Reading a nanobody interface with a histidine phosphotransferase

The target is a histidine phosphotransferase from Paracoccaceae.

Target sequence: MTDPAQQLAALVGSRLCHDLISPIGAIGNGVELMALDPRPKPAEIALLADSVASANARLRFFRIAFGVATQGQSTSRIEIVPLLGDLYRTGRIAVDWTSPVDLSRAEVKLAFLLILCAEHAIPTGGNIKVVHDDNGWHITAASPRLRHDSALWSLLDTPFGGPEVEPAQVQFPLAGLMLDHLARRVTVDVALTNLTISF

Starting nanobody, numbered sequentially along the chain: EVQLVESGGGVVQPGRSLRLSCAASGFTFSTYNMHWVRQAPGKGLEWIGWISPRELKAYNPSLKSLVTISRDDSTNTLYLQMNSLRAEDTAIYYCAREYKGSSSGIFDYWGKGTLVTVSS

The predicted pose of the binder on its target:
């Protein structure tokens, strides 16, 4: 008998390992190269620093997205904006965050999970804009090419009522569980070059 | 046996509204994602939208201002409301069941379709 919650925990573990192996490997390779030539070059040091910053940003992001969020906990835009800047500084996706300063930790966890869902919709890259205001939370993914996979996105509504997911898709059932926990309803608006998630 | 039967098609004048129905039987309708798809004469299939068991919805962006999908789980019926119909909305309209065993969003059962003709 397979417990769906235990399956999700294992998938989260696989996702963490997979996403961290690359930046850690790059750090290791850089250290090996510097050991072969004891005269450190500024470009080699900068590359190592970038790899360390990337690994740290990914770890901080995953702590918020996959970690425990207890009721009454708060977090600050002051921590979130630099974290997202570090994580998305390079690559195919840019993320903008607009919110009040003080935020619910649980709502930020859900927003981070939905950023991962939005990334899935823009496999060739693009922009993700997160807005929290008086009208609620709005996450918009914009790209010339959108992917909207109804089987995965329906997991926001019925997290255990559809297919099993791969580690790269674990954000979908986790976001659905978080929506249920917060007693929030989600909407998804698909346009030609953007997709907006609201809760 | 899984069956999907569309109804409500016919000839309508431009600018009018029409509601199509899809009667589902032979499966637990309330647990499935359901879709509407249409095919205009001489054209390929055009996806209209989908609805989840708890009514999460998404629509083809080119049609979203003209259509609304709903479901009534007590009667195992899927609906498509179409407004401000135009000649280019002339098509055979199908309902389709999404296969639960794949994250790829494939359809395992289709109805036979109902013809909508928008004509003066």
């Amino acid at each position: 008998m397979t417990d769906p919650a235990q399956q999700l925990a294992a998938l989260v573990g696989s996702r963490l390992c997979h996403d961290l192996i690359s930046p850690i490997g790059a750090i290791g390779n850089g250290v090996e190269l510097m050991a072969l030539d004891p005269r450190p070059k500024p470009a080699e040091i900068a590359l190592l620093a970038d790899s360390v910053a990337s690994a740290n940003a990914r770890l901080r992001f995953f702590r918020i997205a996959f970690g425990v969020a207890t009721q009454g906990q708060s977090t600050s835009r002051i921590e979130i904006v630099p974290l997202l800047g570090d994580l998305y500084r390079t690559g195919r996706i840019a993320v903008d965050w607009t919110s009040p300063v003080d935020l619910s930790r649980a709502e930020v966890k859900l927003a981070f999970l939905l950023i991962l869902c939005a990334e899935h919709a823009i496999p060739t890259g693009g922009n993700i804009k997160v807005v929290h205001d008086d009208n609620g939370w709005h996450i918009t993914a914009a790209s010339p090419r959108l992917r909207h996979d109804s089987a995965l996105w329906s997991l926001l509504d019925t997290p255990f009522g559809g297919p099993e997911v791969e580690p790269a898709q674990v954000q979908f059932p986790l976001a659905g569980l978080m929506l249920d926990h917060l007693a929030r309803r989600v909407t998804v608006d698909v346009a030609l070059t953007n997709l907006t998630i609201s809760f | 046996e899984v069956q999907l039967v569309e109804s409500g098609g016919g000839v309508v004048q431009p600018g009018r509204s029409l509601r199509l129905s899809c009667a589902a039987s032979g499966f637990t309708f309330s647990t499935y994602n359901m879709h509407w798809v249409r095919q205009a004469p001489g054209k390929g299939l055009e996806w209209i939208g989908w609805i989840s068991p708890r009514e999460l919805k998404a629509y083809n962006p080119s049609l979203k201002s003209l259509v609304t999908i709903s479901r009534d789980d007590s009667t195992n019926t899927l609906y498509l409301q179409m407004n401000s119909l135009r000649a280019e909305d002339t098509a055979i309209y199908y309902c389709a069941r999404e296969y639960k065993g794949s994250s790829s969003g494939i359809f395992d059962y289709w109805g036979k379709g109902t013809l909508v003709t928008v004509s003066s």

Every structure here is computed, and every verdict on binding is a prediction drawn from the modeled interface rather than a measurement.

1. What do W50Y and L56I do together to the starting design, the first reference? In the binder's CDR2, W50 hydrogen bonds to target H148 and packs against H148, S150, W153 and S154, while binder L56 lies against target D157, V186 and T187. Prediction: the variant is expected to bind far worse, and the reference stays. The model cannot place it reliably. A smaller ring or a differently branched chain may spoil the fit, but this pair cannot show which.

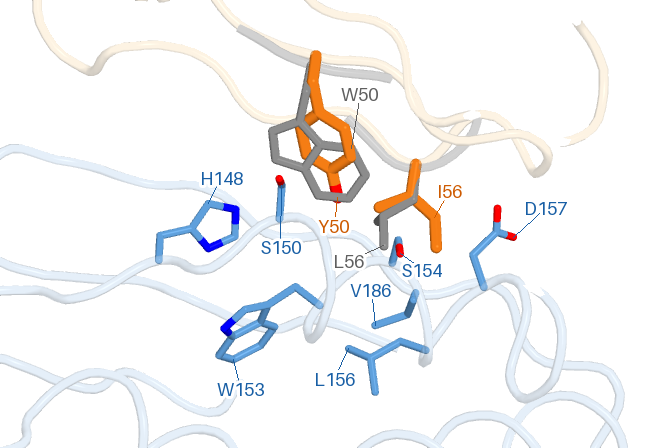
W50Y and L56I overlaid on the reference pose near target H148, W153 and D157, with old side chains gray, new ones orange and target residues blue. The close-ups each come from a single predicted structure, whose polar contacts are dashed; the discussion ignores those that don't recur across predictions.

2. How does S103T fare in CDR3, where the serine rests against target L152? Prediction: it is expected to enhance affinity, and the variant becomes the reference. The threonine keeps the contact with L152 and also reaches target P163. Its extra methyl group probably suits these two nonpolar side chains.

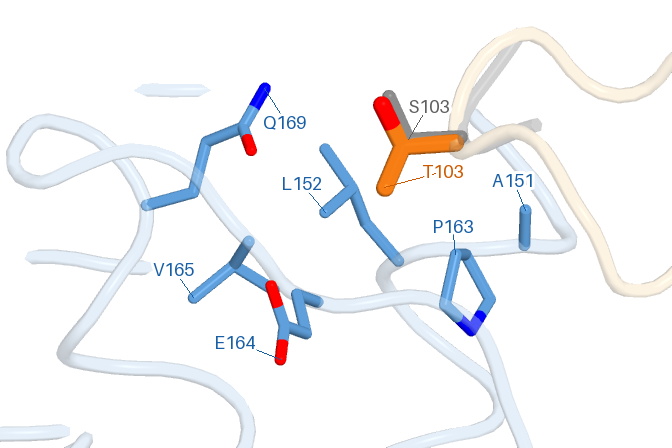
S103T beside target L152 and P163.

3. Binder N33, in CDR1, hydrogen bonds to target S154. What follows from N33L? Prediction: the effect is strongly negative, and asparagine stays. No dependable pose emerges. Leucine is similar in size but its side chain cannot hydrogen bond, so it may leave the target's hydroxyl facing a greasy surface without a partner.

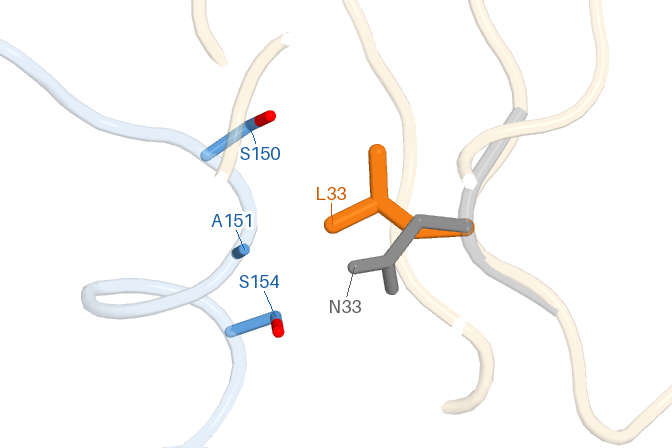
N33L overlaid on the reference pose near target S150, A151 and S154.

4. What happens with R54H in CDR2? The arginine forms salt bridges with target D157 and D180, packs against D157 and hydrogen bonds to its backbone, while its own backbone bonds to target D157 and R185. Prediction: affinity is expected to fall sharply, so R54 is retained. The variant's placement is uncertain. Histidine, shorter and mostly neutral, probably cannot span the two carboxylates.

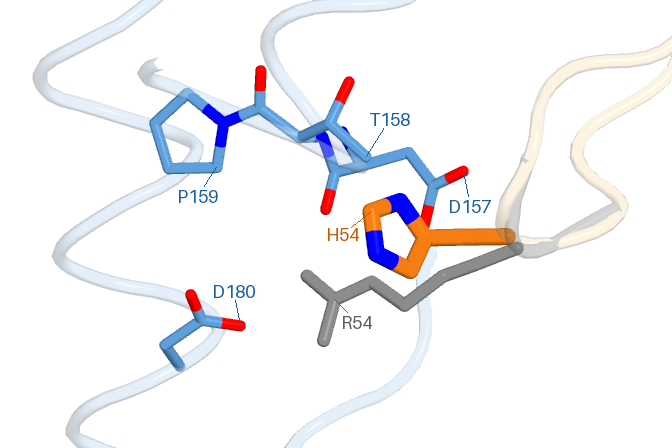
R54H overlaid on the reference pose near target D157 and D180.

5. In CDR3, E98 sits against target S150 and A151, hydrogen bonding to the first and to the backbone of the second. What does E98V do? Prediction: it is predicted to be highly damaging and is left out. The model settles on no clear binding mode. Valine lacks both the reach and the acceptor oxygens of glutamate, which is the likely cause.

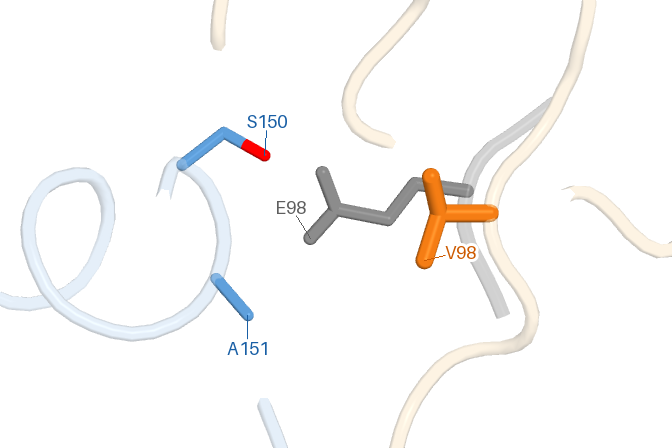
E98V overlaid on the reference pose near target S150 and A151.

6. How does R54K compare with the reference, whose arginine pairs with target D157 and D180? Prediction: the variant is expected to bind worse, and arginine stays. Lysine keeps a hydrogen bond from its backbone to D157 and touches target D157 and T158, but the salt bridges and the other hydrogen bonds disappear. Taken with R54H, this suggests that the site favors arginine's long reach and broad guanidinium group, beyond positive charge alone.

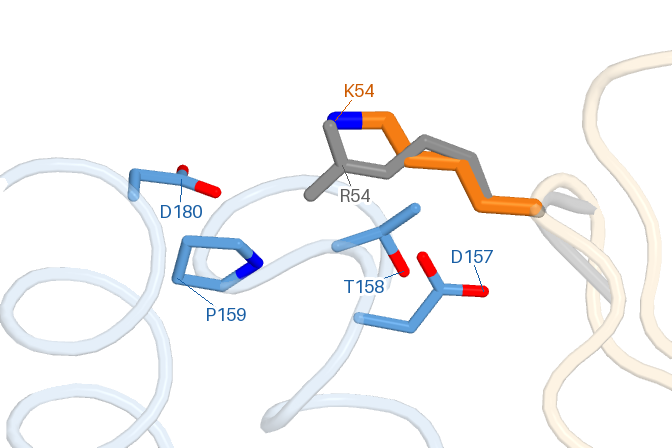
R54K beside target D157, T158 and D180.

7. What does W50Y do alone, replacing the indole that covers target H148, S150, W153 and S154? Prediction: it is expected to reduce affinity, so W50 remains. Tyrosine keeps the hydrogen bond to H148 and the packing against H148 and S150, but misses W153 and S154. Binder H35 also loses its hydrogen bond to target S150, and binder L56 leaves target V186 and T187, although binder R54 gains target T158. The larger ring seems both to cover more surface and to steady its neighbors.

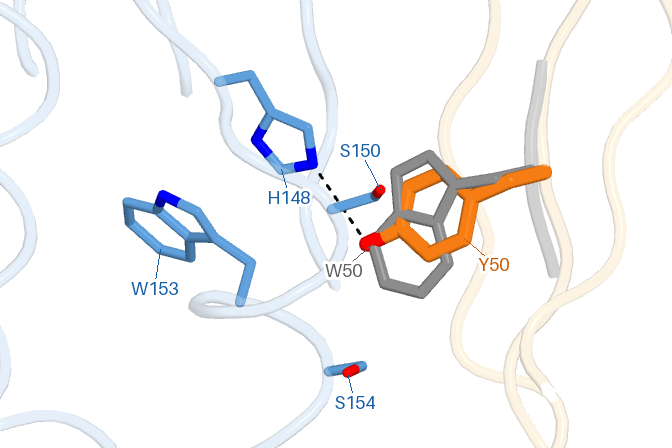
W50Y beside target H148, S150, W153 and S154.

8. Binder S102, in CDR3, only grazes target A151 and P163. What comes of S102G? Prediction: the variant is expected to bind much worse and is set aside. It has no trustworthy pose, and the serine's faint contacts do not explain the loss. Glycine may make this part of the loop too flexible.

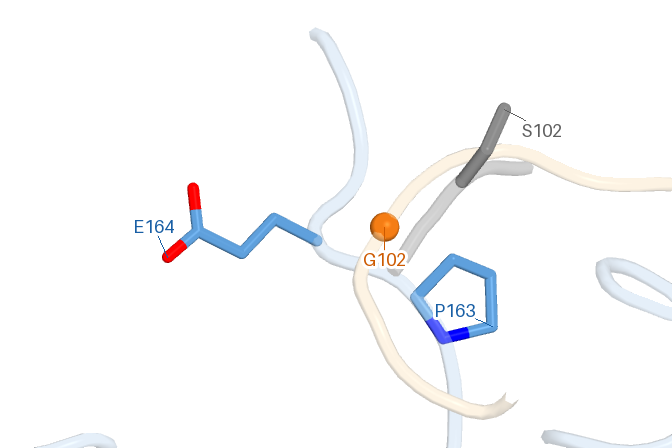
S102G near target P163 and E164.

9. What is the effect of H35D with Y59L? In CDR1, H35 hydrogen bonds to target S150, and in CDR2, Y59 just brushes target V190. Prediction: the effect is strongly negative, and neither substitution is kept. The complex cannot be modeled with confidence. Aspartate could put charge in a sheltered spot, or losing the tyrosine ring could unsettle the binder, but the two are not separated here.

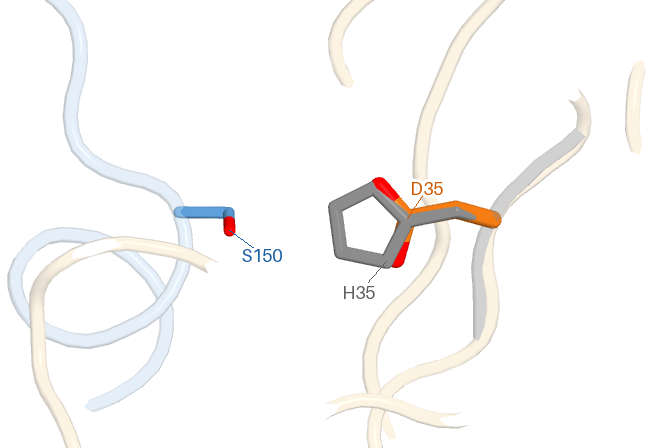
H35D overlaid on the reference pose near target S150.

10. In CDR2, E55 makes only glancing contact with target D157. How does E55G fare? Prediction: it is predicted to be advantageous and joins S103T in the reference. The backbones of binder G55 and L56 now both hydrogen bond to D157. Binder R54 picks up target T158, while binder S52 stops packing against D157. Glycine probably lets the turn point its amides toward the aspartate, and removing a nearby negative charge may also help.

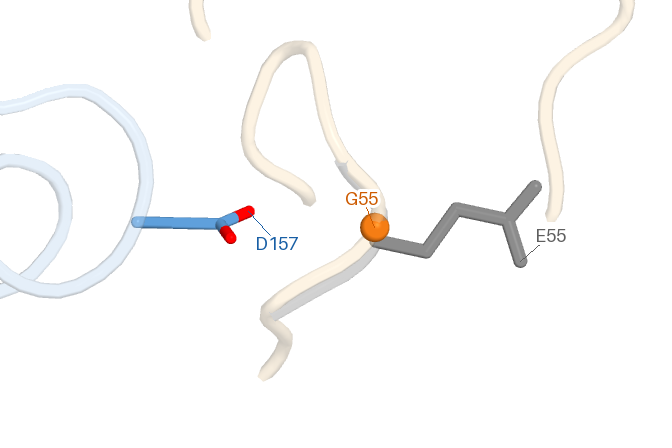
E55G beside target D157.

11. What does G105Y do in CDR3, where the glycine lightly meets target S150 and A151? Prediction: it is expected to reduce affinity greatly, so glycine stays. With no reliable pose, the cause is a guess: there may be no room for an aromatic ring, or the loop may need a backbone shape that favors glycine.

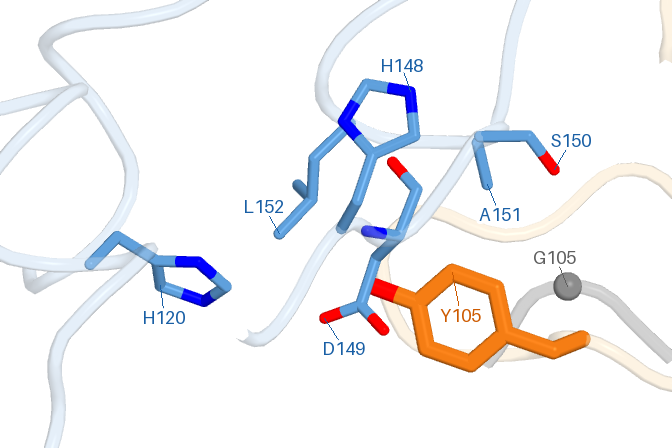
G105Y overlaid on the reference pose near target D149, S150 and A151.

12. Binder T31, in CDR1, hardly reaches target G161. What changes with T31S? Prediction: it is predicted to be tolerated, with essentially no change, and the reference keeps threonine. Serine makes the same marginal contact, so the methyl group appears to contribute little here.

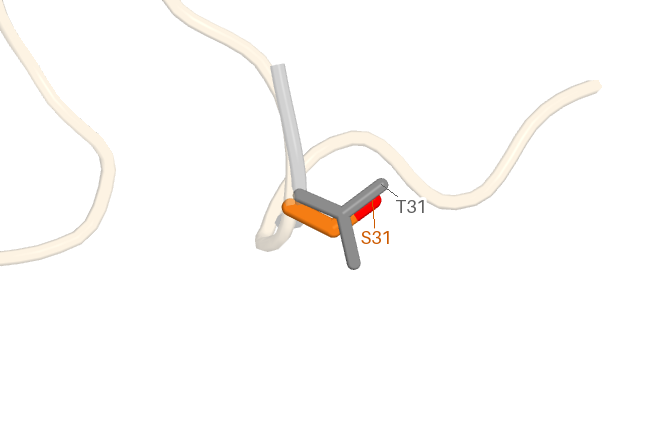
T31S, with no target residue close enough to be drawn.

13. How does A58D fare in CDR2, where the alanine nestles against target H148? Prediction: the variant is expected to bind far worse, and A58 is retained. No convincing complex is found. Aspartate may be too large and too polar for the methyl group's place, and nearby target D189 could repel it.

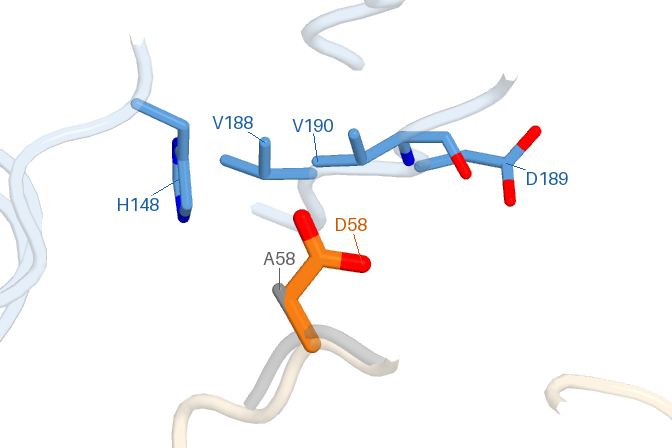
A58D overlaid on the reference pose near target H148, V188 and D189.

14. What happens when L56F accompanies G101R? Binder L56 bonds to target D157 through its backbone and lies against target D157, V186 and T187, while G101 in CDR3 skims target P163. Prediction: the pair is predicted to be severely damaging and is dropped. The binding geometry is unresolved. Both substitutions add bulk, so either could crowd the interface or distort its loop.

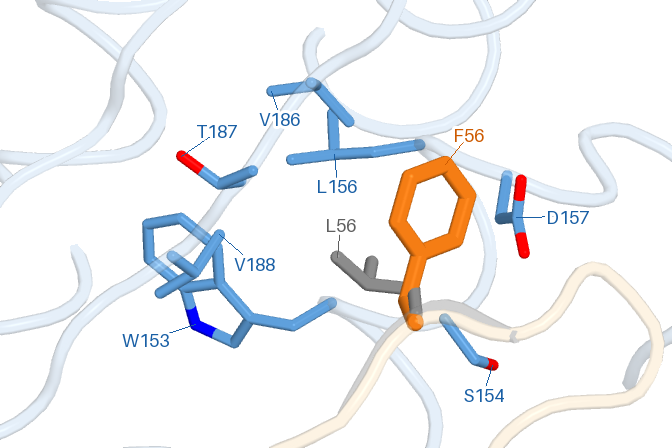
L56F overlaid on the reference pose near target D157, V186 and T187.

15. In CDR2, S52 hydrogen bonds to target D157, whereas S104 in CDR3 has no lasting target contact. What do S52A and S104E do together? Prediction: the effect is positive, and both enter the reference. Alanine gives up the hydrogen bond and packs against target S154 and D157, while glutamate just reaches target A151. Binder H35 loses its bond to target S150, and binder R54 its contact with target T158. The hydroxyl may be dispensable because the loop's backbone already holds D157, but neither substitution can be credited alone.

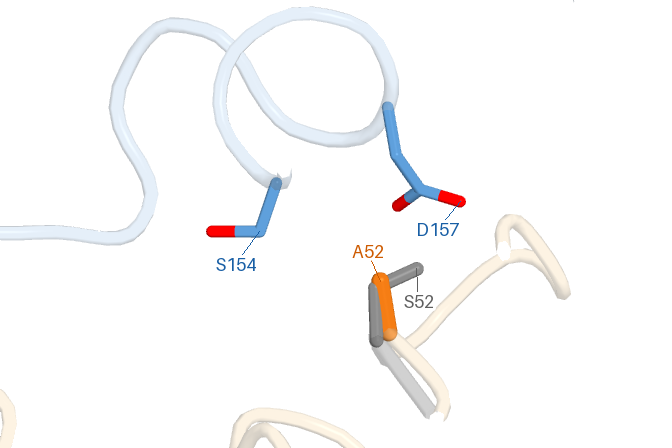
S52A beside target S154 and D157.

16. What about T31H with P53V? Binder T31 is at the edge of contact with target G161, and P53 in CDR2 leans on target T158. Prediction: the variant is expected to bind worse, leaving the reference unchanged. Histidine finds no steady partner, while valine keeps T158 and adds a backbone hydrogen bond to target D157. Binder H35 and R54 regain the contacts just lost, but binder E98 loses its bond to the backbone of target A151. That loss, or the loss of proline's rigidity, may outweigh the added contacts.

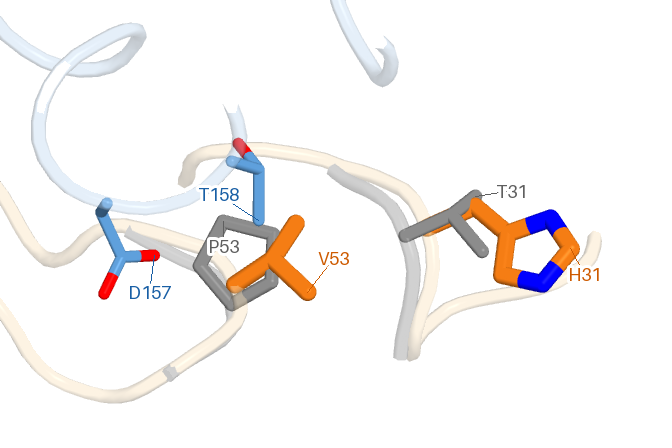
P53V and T31H, with target D157 and T158.

17. In CDR2, K57 and Y59 make slight contact with target V188 and V190, respectively. How do K57Q and Y59F fare together? Prediction: the effect is about neutral, and the reference stands. Both new residues make the same light contacts, suggesting that the lysine's charge and the tyrosine's hydroxyl matter little to this interface.

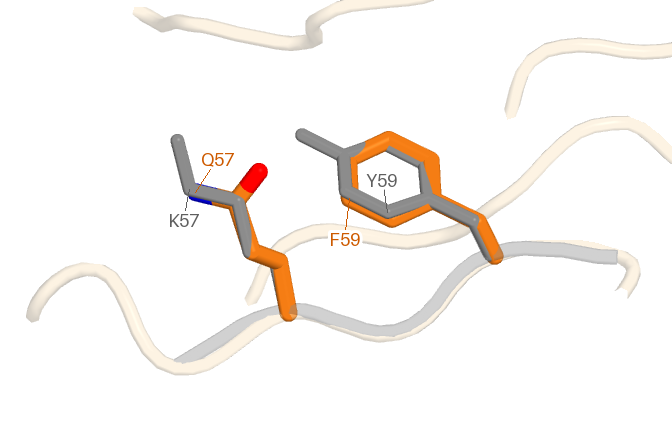
K57Q and Y59F, with no target residue close enough to be drawn.

The best design is variant 15, which carries S52A, E55G, S103T and S104E. It is predicted to bind far better than the start, and its interface is modeled with confidence.

Final sequence: EVQLVESGGGVVQPGRSLRLSCAASGFTFSTYNMHWVRQAPGKGLEWIGWIAPRGLKAYNPSLKSLVTISRDDSTNTLYLQMNSLRAEDTAIYYCAREYKGSTEGIFDYWGKGTLVTVSS

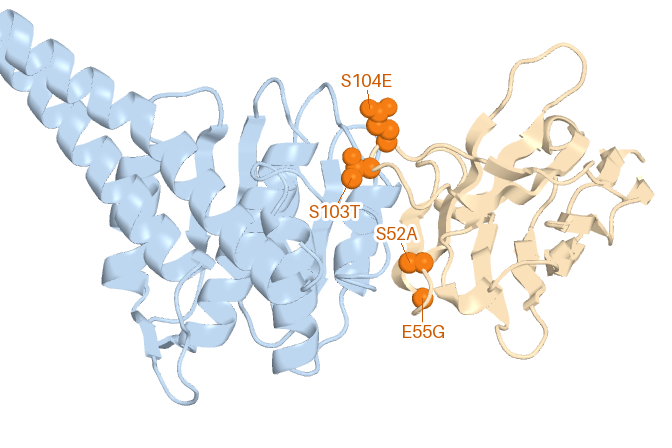
The whole final complex, with the target pale blue, the binder pale orange and the side chains that differ from the start as orange spheres.

What does this target want from a binder? The predictions favor a CDR2 turn wrapped around target D157, with backbone hydrogen bonds from binder positions 54, 55 and 56. They prefer glycine at 55 and arginine at 54, which also forms a salt bridge with target D180. Around this turn, the favored binder packs with a large indole at 50, a small alanine at 58, and A52, P53 and L56, although these last three are varied only in pairs.

Along target S150 to S154, the predictions favor hydrogen bonding partners, namely the amide of binder N33 and the carboxylate of binder E98. Threonine at binder position 103 adds packing against target L152 and P163. Framework residues P61 and K64 meet target D189 to L192 through packing and a salt bridge, but no variant tests them.

The predictions argue against nonpolar replacements at binder positions 33 and 98, histidine or lysine at 54, a smaller ring at 50 and an acid at 58. Conservative changes at 31, 57 and 59 appear tolerated. Light contact does not always mean freedom to substitute, however: in CDR3, the predictions strongly favor serine over glycine at 102 and glycine over tyrosine at 105.